# Reading mutations in an antibody Fv against an Lrp/AsnC domain protein

The target is an Lrp/AsnC ligand binding domain-containing protein from Nioella.

Target sequence: MMQTVFVQIRCKPGTTYDVAFAIVLKEIHAELYSTSGEYDLLVKLIIPKGDDIGRYINDAFRDVDGIERTLTTLTFKAF

Starting Fv (each chain numbered sequentially; H: marks heavy-chain residues, L: light-chain residues, and target residues have no prefix): VH: QITLKESGPTLVKPTQTLTLTCTFSGFPRKFEDLNVSWIRQPPGKALEWLASIIKGNEKYYNPSLKSRLTVTKDTSKNQVVLTMTNMDPVDTATYYCARDARGLLPYWGQGTLVTVSS VL: DIQMTQSPSSLSTSVGDRVTITCRASQDISRLLAWYQQKPGKAPKLLIYDASKLFSGVASRFSGSGSGTDFTFTISSLQPEDVATYFCQQTYSYPITFGQGTKLEIK

Every structure here is computed, and every verdict on binding comes from a prediction about the interface rather than from a measurement.

## Round 1

What happens when H:L104V shortens a hydrophobic side chain in CDR-H3?

Prediction: The calculation favors the mutation, and it enters the baseline, the best design so far.

Leucine rests against F21 and L25 on a target helix, and valine keeps both partners. The contacts alone do not explain the gain, though the compact, branched valine may fit this nonpolar patch with less strain.

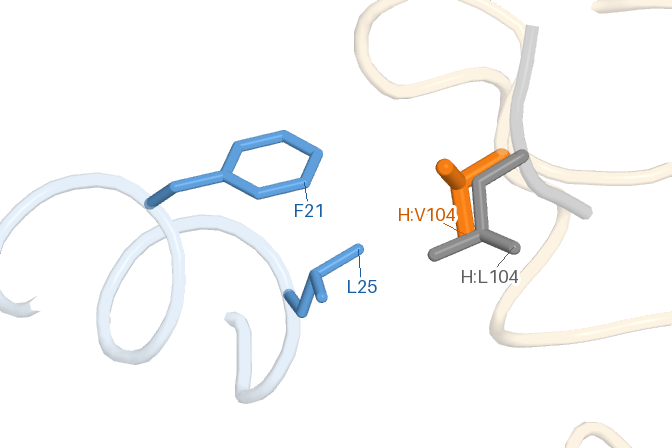
H:L104V beside target F21 and L25, with the old side chain in gray, the new one in orange and the target's residues in blue. Only one of the repeated predictions is pictured each time, with dashes for its possible hydrogen bonds; the discussion ignores those that don't recur across predictions.

## Round 2

Can an aliphatic side chain stand in for an aromatic one in the light-chain framework, as in L:Y49I?

Prediction: This variant is strongly disfavored, and the baseline keeps its tyrosine.

H:V104 shares F21 and L25 with L:Y49. With isoleucine at L:49, the antibody cannot be placed reliably on the target, so there are no new contacts to interpret. Hydrophobicity alone seems insufficient here, and the reach and flat face of the ring probably matter.

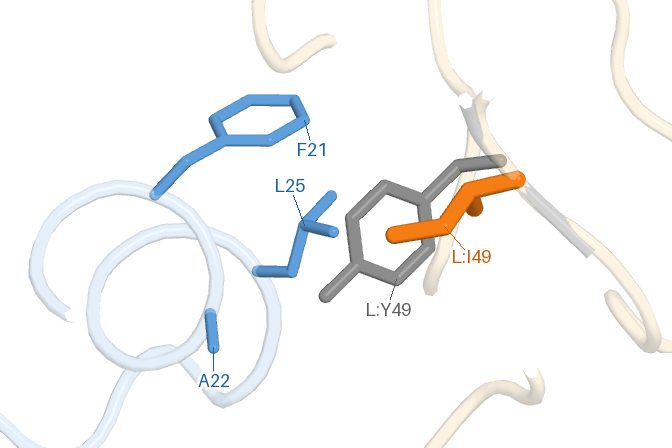
L:Y49I with target F21, A22 and L25.

## Round 3

What about introducing two charges, L:Y49D in the framework and L:S56R in CDR-L2?

Prediction: The calculation disfavors the pair by a wide margin, and neither mutation is kept.

In the baseline, L:Y49 covers F21 and L25, while L:S56 touches K26 and hydrogen-bonds to D63. The variant yields no trustworthy arrangement of the complex. Aspartate is a poor chemical match for a nonpolar patch, and round 2 makes the loss of tyrosine a likely cause, but the arginine's share cannot be separated out.

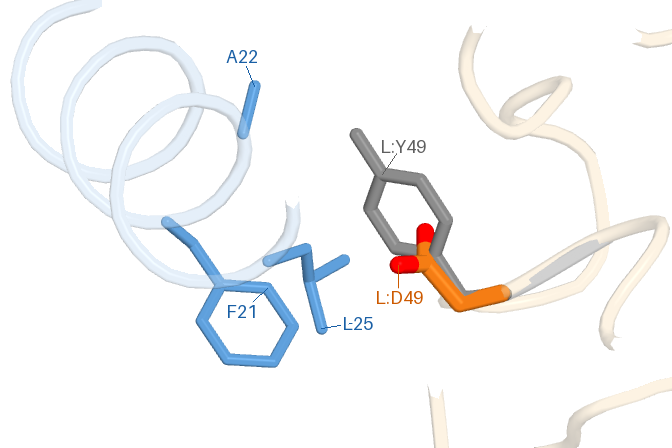
L:Y49D, with the variant superimposed on the baseline's pose, near target F21, A22 and L25.

## Round 4

How does an acidic side chain fare in CDR-L2 when L:S56E is made alone?

Prediction: Glutamate is disfavored, so serine stays.

The new side chain still touches K26 and now forms a salt bridge with it. However, the serine's hydrogen bond to D63 disappears, as does the one from the backbone of L:G57 to D63. A longer, negative side chain may push this part of the antibody away from the target's aspartate, costing more than the salt bridge returns.

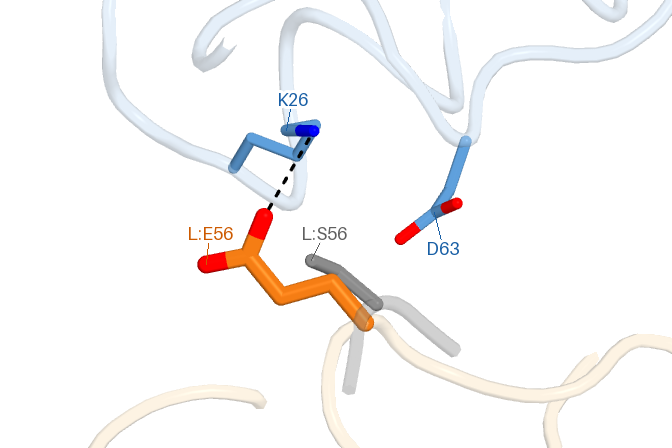
L:S56E with target K26 and D63.

## Round 5

Does it matter if H:I54L swaps one isomer for another in CDR-H2?

Prediction: The result is essentially unchanged, and the baseline stands.

Neither isoleucine nor leucine makes lasting contact with the target. A conservative change away from the interface presumably has little to act on.

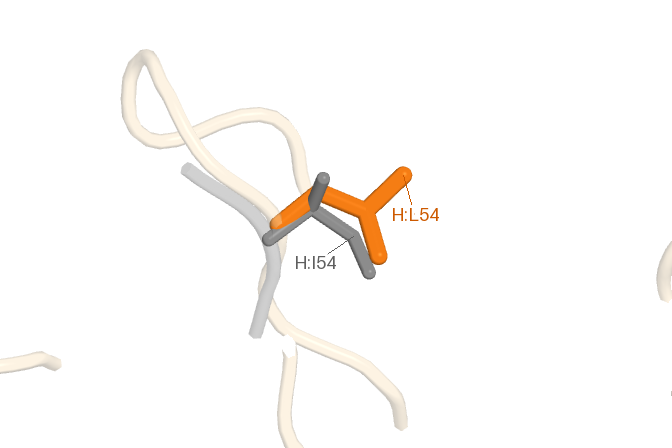
H:I54L, with no target residue near enough to be drawn.

## Round 6

Suppose H:R99F replaces a positive charge in CDR-H3 with an aromatic ring. Which way does the design move?

Prediction: The calculation disfavors the ring, which is not carried forward.

Arginine forms a salt bridge with E27, in a target loop, whereas phenylalanine merely leans against that residue. H:R29 picks up a salt bridge to E27 in this variant, yet the design still falls behind. A bulky nonpolar group may shield the carboxylate from water without offering it a polar partner.

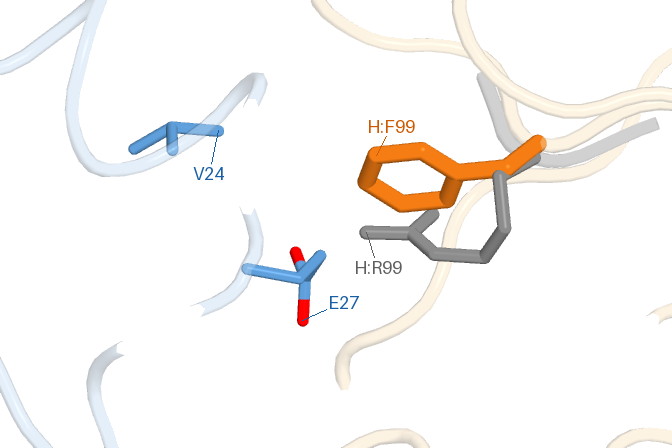
H:R99F with target V24 and E27.

## Round 7

What follows when L:S56A removes the hydroxyl from this CDR-L2 serine?

Prediction: Alanine is neither favored nor disfavored, and the baseline retains serine.

Contact with K26 survives, while the residue's hydrogen bond to D63 is lost, so that bond appears dispensable. This suggests that the trouble in round 4 lies with glutamate's size or charge, or with the loss of the neighboring backbone bond, which alanine leaves intact.

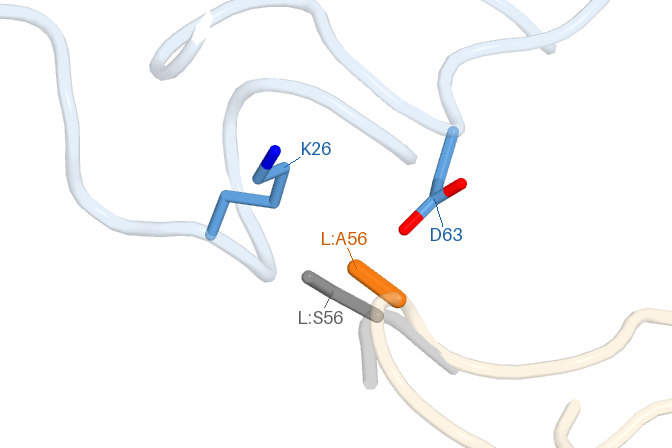
L:S56A with target K26 and D63.

## Round 8

How does CDR-H1 respond when H:P28L exchanges a rigid proline for leucine?

Prediction: The two designs come out about level, so proline remains.

Proline lies along the target stretch of E27, I28, H29 and A30. Leucine reaches only H29 and A30, and its neighbor H:F27 also loses touch with E27. The contacts do not explain why this thinner coverage carries no clear cost.

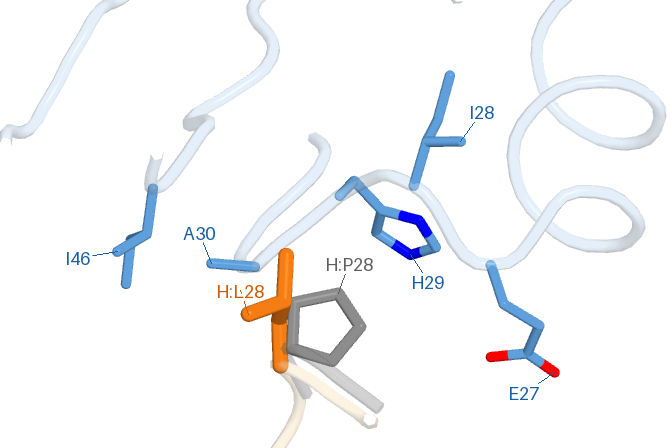
H:P28L with target E27, I28, H29, A30 and I46.

## Round 9

What does a charge reversal in CDR-H3, H:R99D, do to the design?

Prediction: The reversal is favored by the calculation and joins H:L104V in the baseline.

The arginine's salt bridge to E27 is gone, and aspartate sits against that glutamate, close to a charge of its own sign. Simple electrostatics would argue against this. H:R29 gains a salt bridge to E27, but it also does so with the disfavored phenylalanine, so that cannot be the whole explanation. One possibility is that a short polar residue fits H:99 better than a large one, while H:R29 supplies the countercharge.

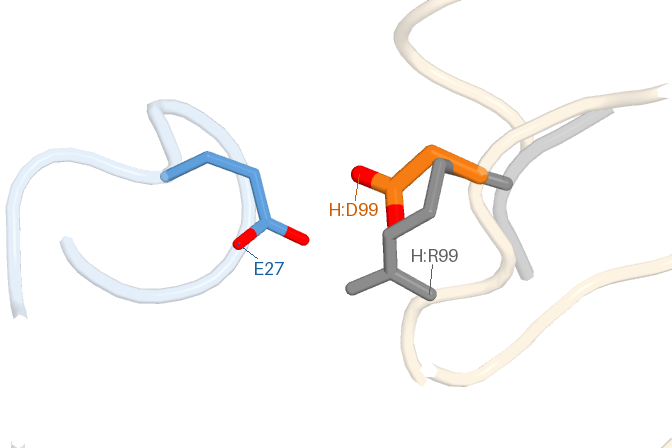
H:R99D with target E27.

## Round 10

What if H:P28L in CDR-H1 is combined with L:F55H in CDR-L2?

Prediction: Together they are disfavored, and the baseline takes neither.

As before, leucine keeps H29 and A30 but gives up E27 and I28, and H:F27 loses E27. Histidine meets L25 just as phenylalanine does, although its more polar ring is a less natural partner for leucine. Since H:P28L is neutral in round 8, suspicion falls on L:F55H. That remains an inference, because the baseline has changed and the histidine is not tested alone.

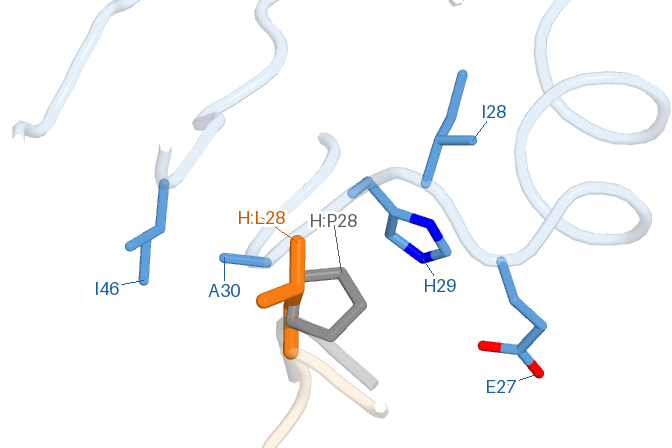
H:P28L, one mutation of the pair, with target E27, I28, H29, A30 and I46.

## Round 11

How does the design fare when H:F27R trades a CDR-H1 ring for a positive charge?

Prediction: The calculation disfavors the trade, leaving phenylalanine in place.

Where the ring rests against target E27, arginine makes a salt bridge with it. H:R29 also gains a hydrogen bond to target H29, while H:P28 loses its contact with E27. The ring may help hold CDR-H1 snugly against the target, a role that a flexible, charged side chain could fill less well.

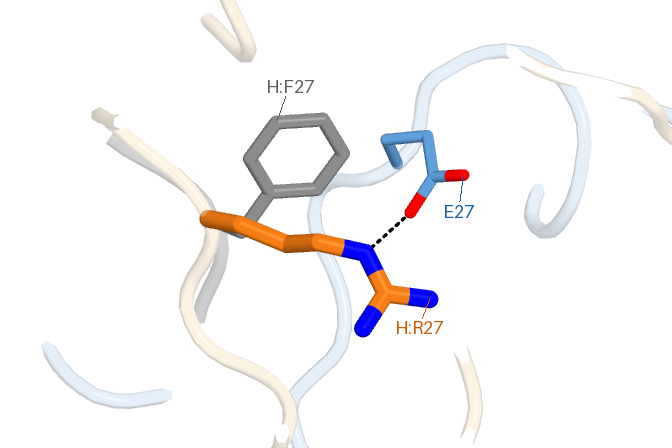
H:F27R with target E27.

## Round 12

What happens with lysine at the end of CDR-H3, through H:Y107K?

Prediction: Lysine is disfavored, and the baseline is unchanged.

Tyrosine lies against K26 and E27 and hydrogen-bonds to the backbone of K26. Lysine finds no stable partner on the target, despite the nearby glutamate. H:F27 also loses E27, and H:P28 loses A30. New hydrogen bonds from H:R29 to target H29, including its backbone, apparently do not make up for these losses.

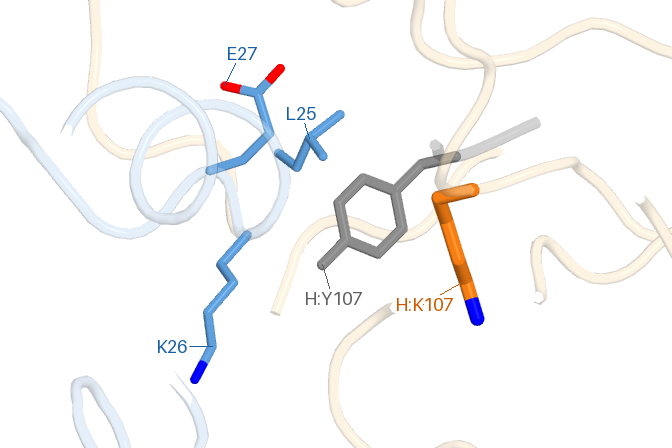
H:Y107K with target L25, K26 and E27.

## Round 13

Does neutralizing the CDR-H3 aspartate with H:D99N change anything?

Prediction: The calculation has no clear preference, so aspartate is retained.

Asparagine replaces the close approach of like charges with a hydrogen bond to E27. Elsewhere, L:F55 gains contact with K26 and H:P28 loses I28. Negative charge thus seems unnecessary at H:99. Aspartate and asparagine are both short and polar, a combination that neither arginine nor phenylalanine offers.

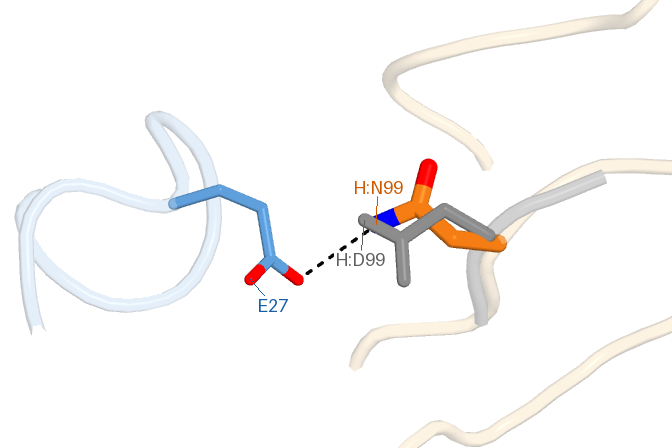
H:D99N with target E27.

## Round 14

What comes of making a CDR-H3 position hydrophobic with H:R102I?

Prediction: This mutation is disfavored by the calculation and is set aside.

Both side chains contact F21, and the variant even adds contacts between H:A101 and L25 and between L:D50 and F21. The contacts therefore do not account for the result. Arginine may suit this spot because its long stem can lie along the ring while its charged tip stays in water.

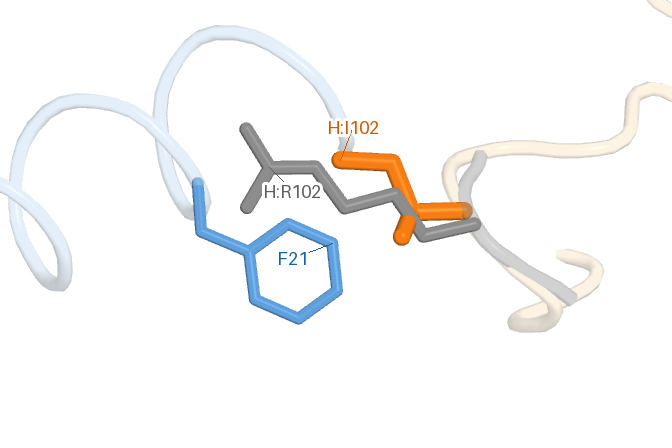
H:R102I with target F21.

## Round 15

What if H:N35G removes a side chain in CDR-H1 while H:A101V enlarges one in CDR-H3?

Prediction: The calculation favors the pair, and both mutations enter the baseline.

Alanine only grazes F21, V24 and L25, whereas valine settles against them. H:35 has no persistent target contact as either asparagine or glycine. The close approach of L:D50 to the like-charged D18 also disappears. Fuller coverage of the hydrophobic patch is a plausible reason for the gain, but glycine could act indirectly on the loops, and neither mutation is tested alone.

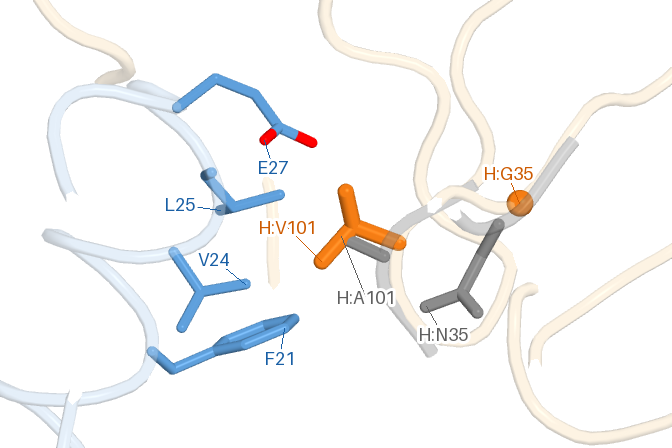
H:A101V and H:N35G with target F21, V24, L25 and E27.

## The resulting design

The best design overall is the one from round 15, carrying H:N35G, H:R99D, H:A101V and H:L104V with an unchanged light chain. The calculation strongly favors it over the starting Fv, and its interface is predicted with confidence.

Final Fv: VH: QITLKESGPTLVKPTQTLTLTCTFSGFPRKFEDLGVSWIRQPPGKALEWLASIIKGNEKYYNPSLKSRLTVTKDTSKNQVVLTMTNMDPVDTATYYCADDVRGVLPYWGQGTLVTVSS VL: DIQMTQSPSSLSTSVGDRVTITCRASQDISRLLAWYQQKPGKAPKLLIYDASKLFSGVASRFSGSGSGTDFTFTISSLQPEDVATYFCQQTYSYPITFGQGTKLEIK

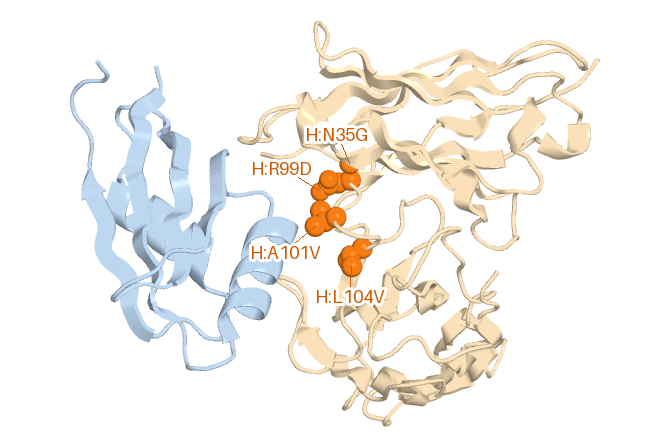
The whole final complex, with the target in pale blue, the binder in pale orange and the side chains that differ from the start as orange spheres.

## What does this target want from a binder?

On the helical patch of F21, V24 and L25, the predictions favor closely fitted nonpolar cover. Valine is preferred to leucine at H:104, and valine at H:101 is favored in company with glycine at H:35. Tyrosine at L:49 looks especially important, since both variants lacking it fall far behind. Arginine is preferred to isoleucine at H:102 and, less certainly, phenylalanine to histidine at L:55.

Along the stretch from K26 to A30, the predictions favor the rings of H:F27 and H:Y107 and a short polar residue, aspartate or asparagine, at H:99, with H:R29 providing the salt bridge to E27. Near D63 they favor a small residue at L:56, serine or alanine, which preserves the backbone hydrogen bond from L:G57. L:K53 pairs with D18 in the model, though no round tests it.

The changes to avoid, by these predictions, are a bulky ring at H:99, glutamate at L:56, and the replacement of interface aromatics with charged residues. Against this target, a new salt bridge does not pay for itself in the calculation when it comes at the expense of existing packing or a backbone hydrogen bond.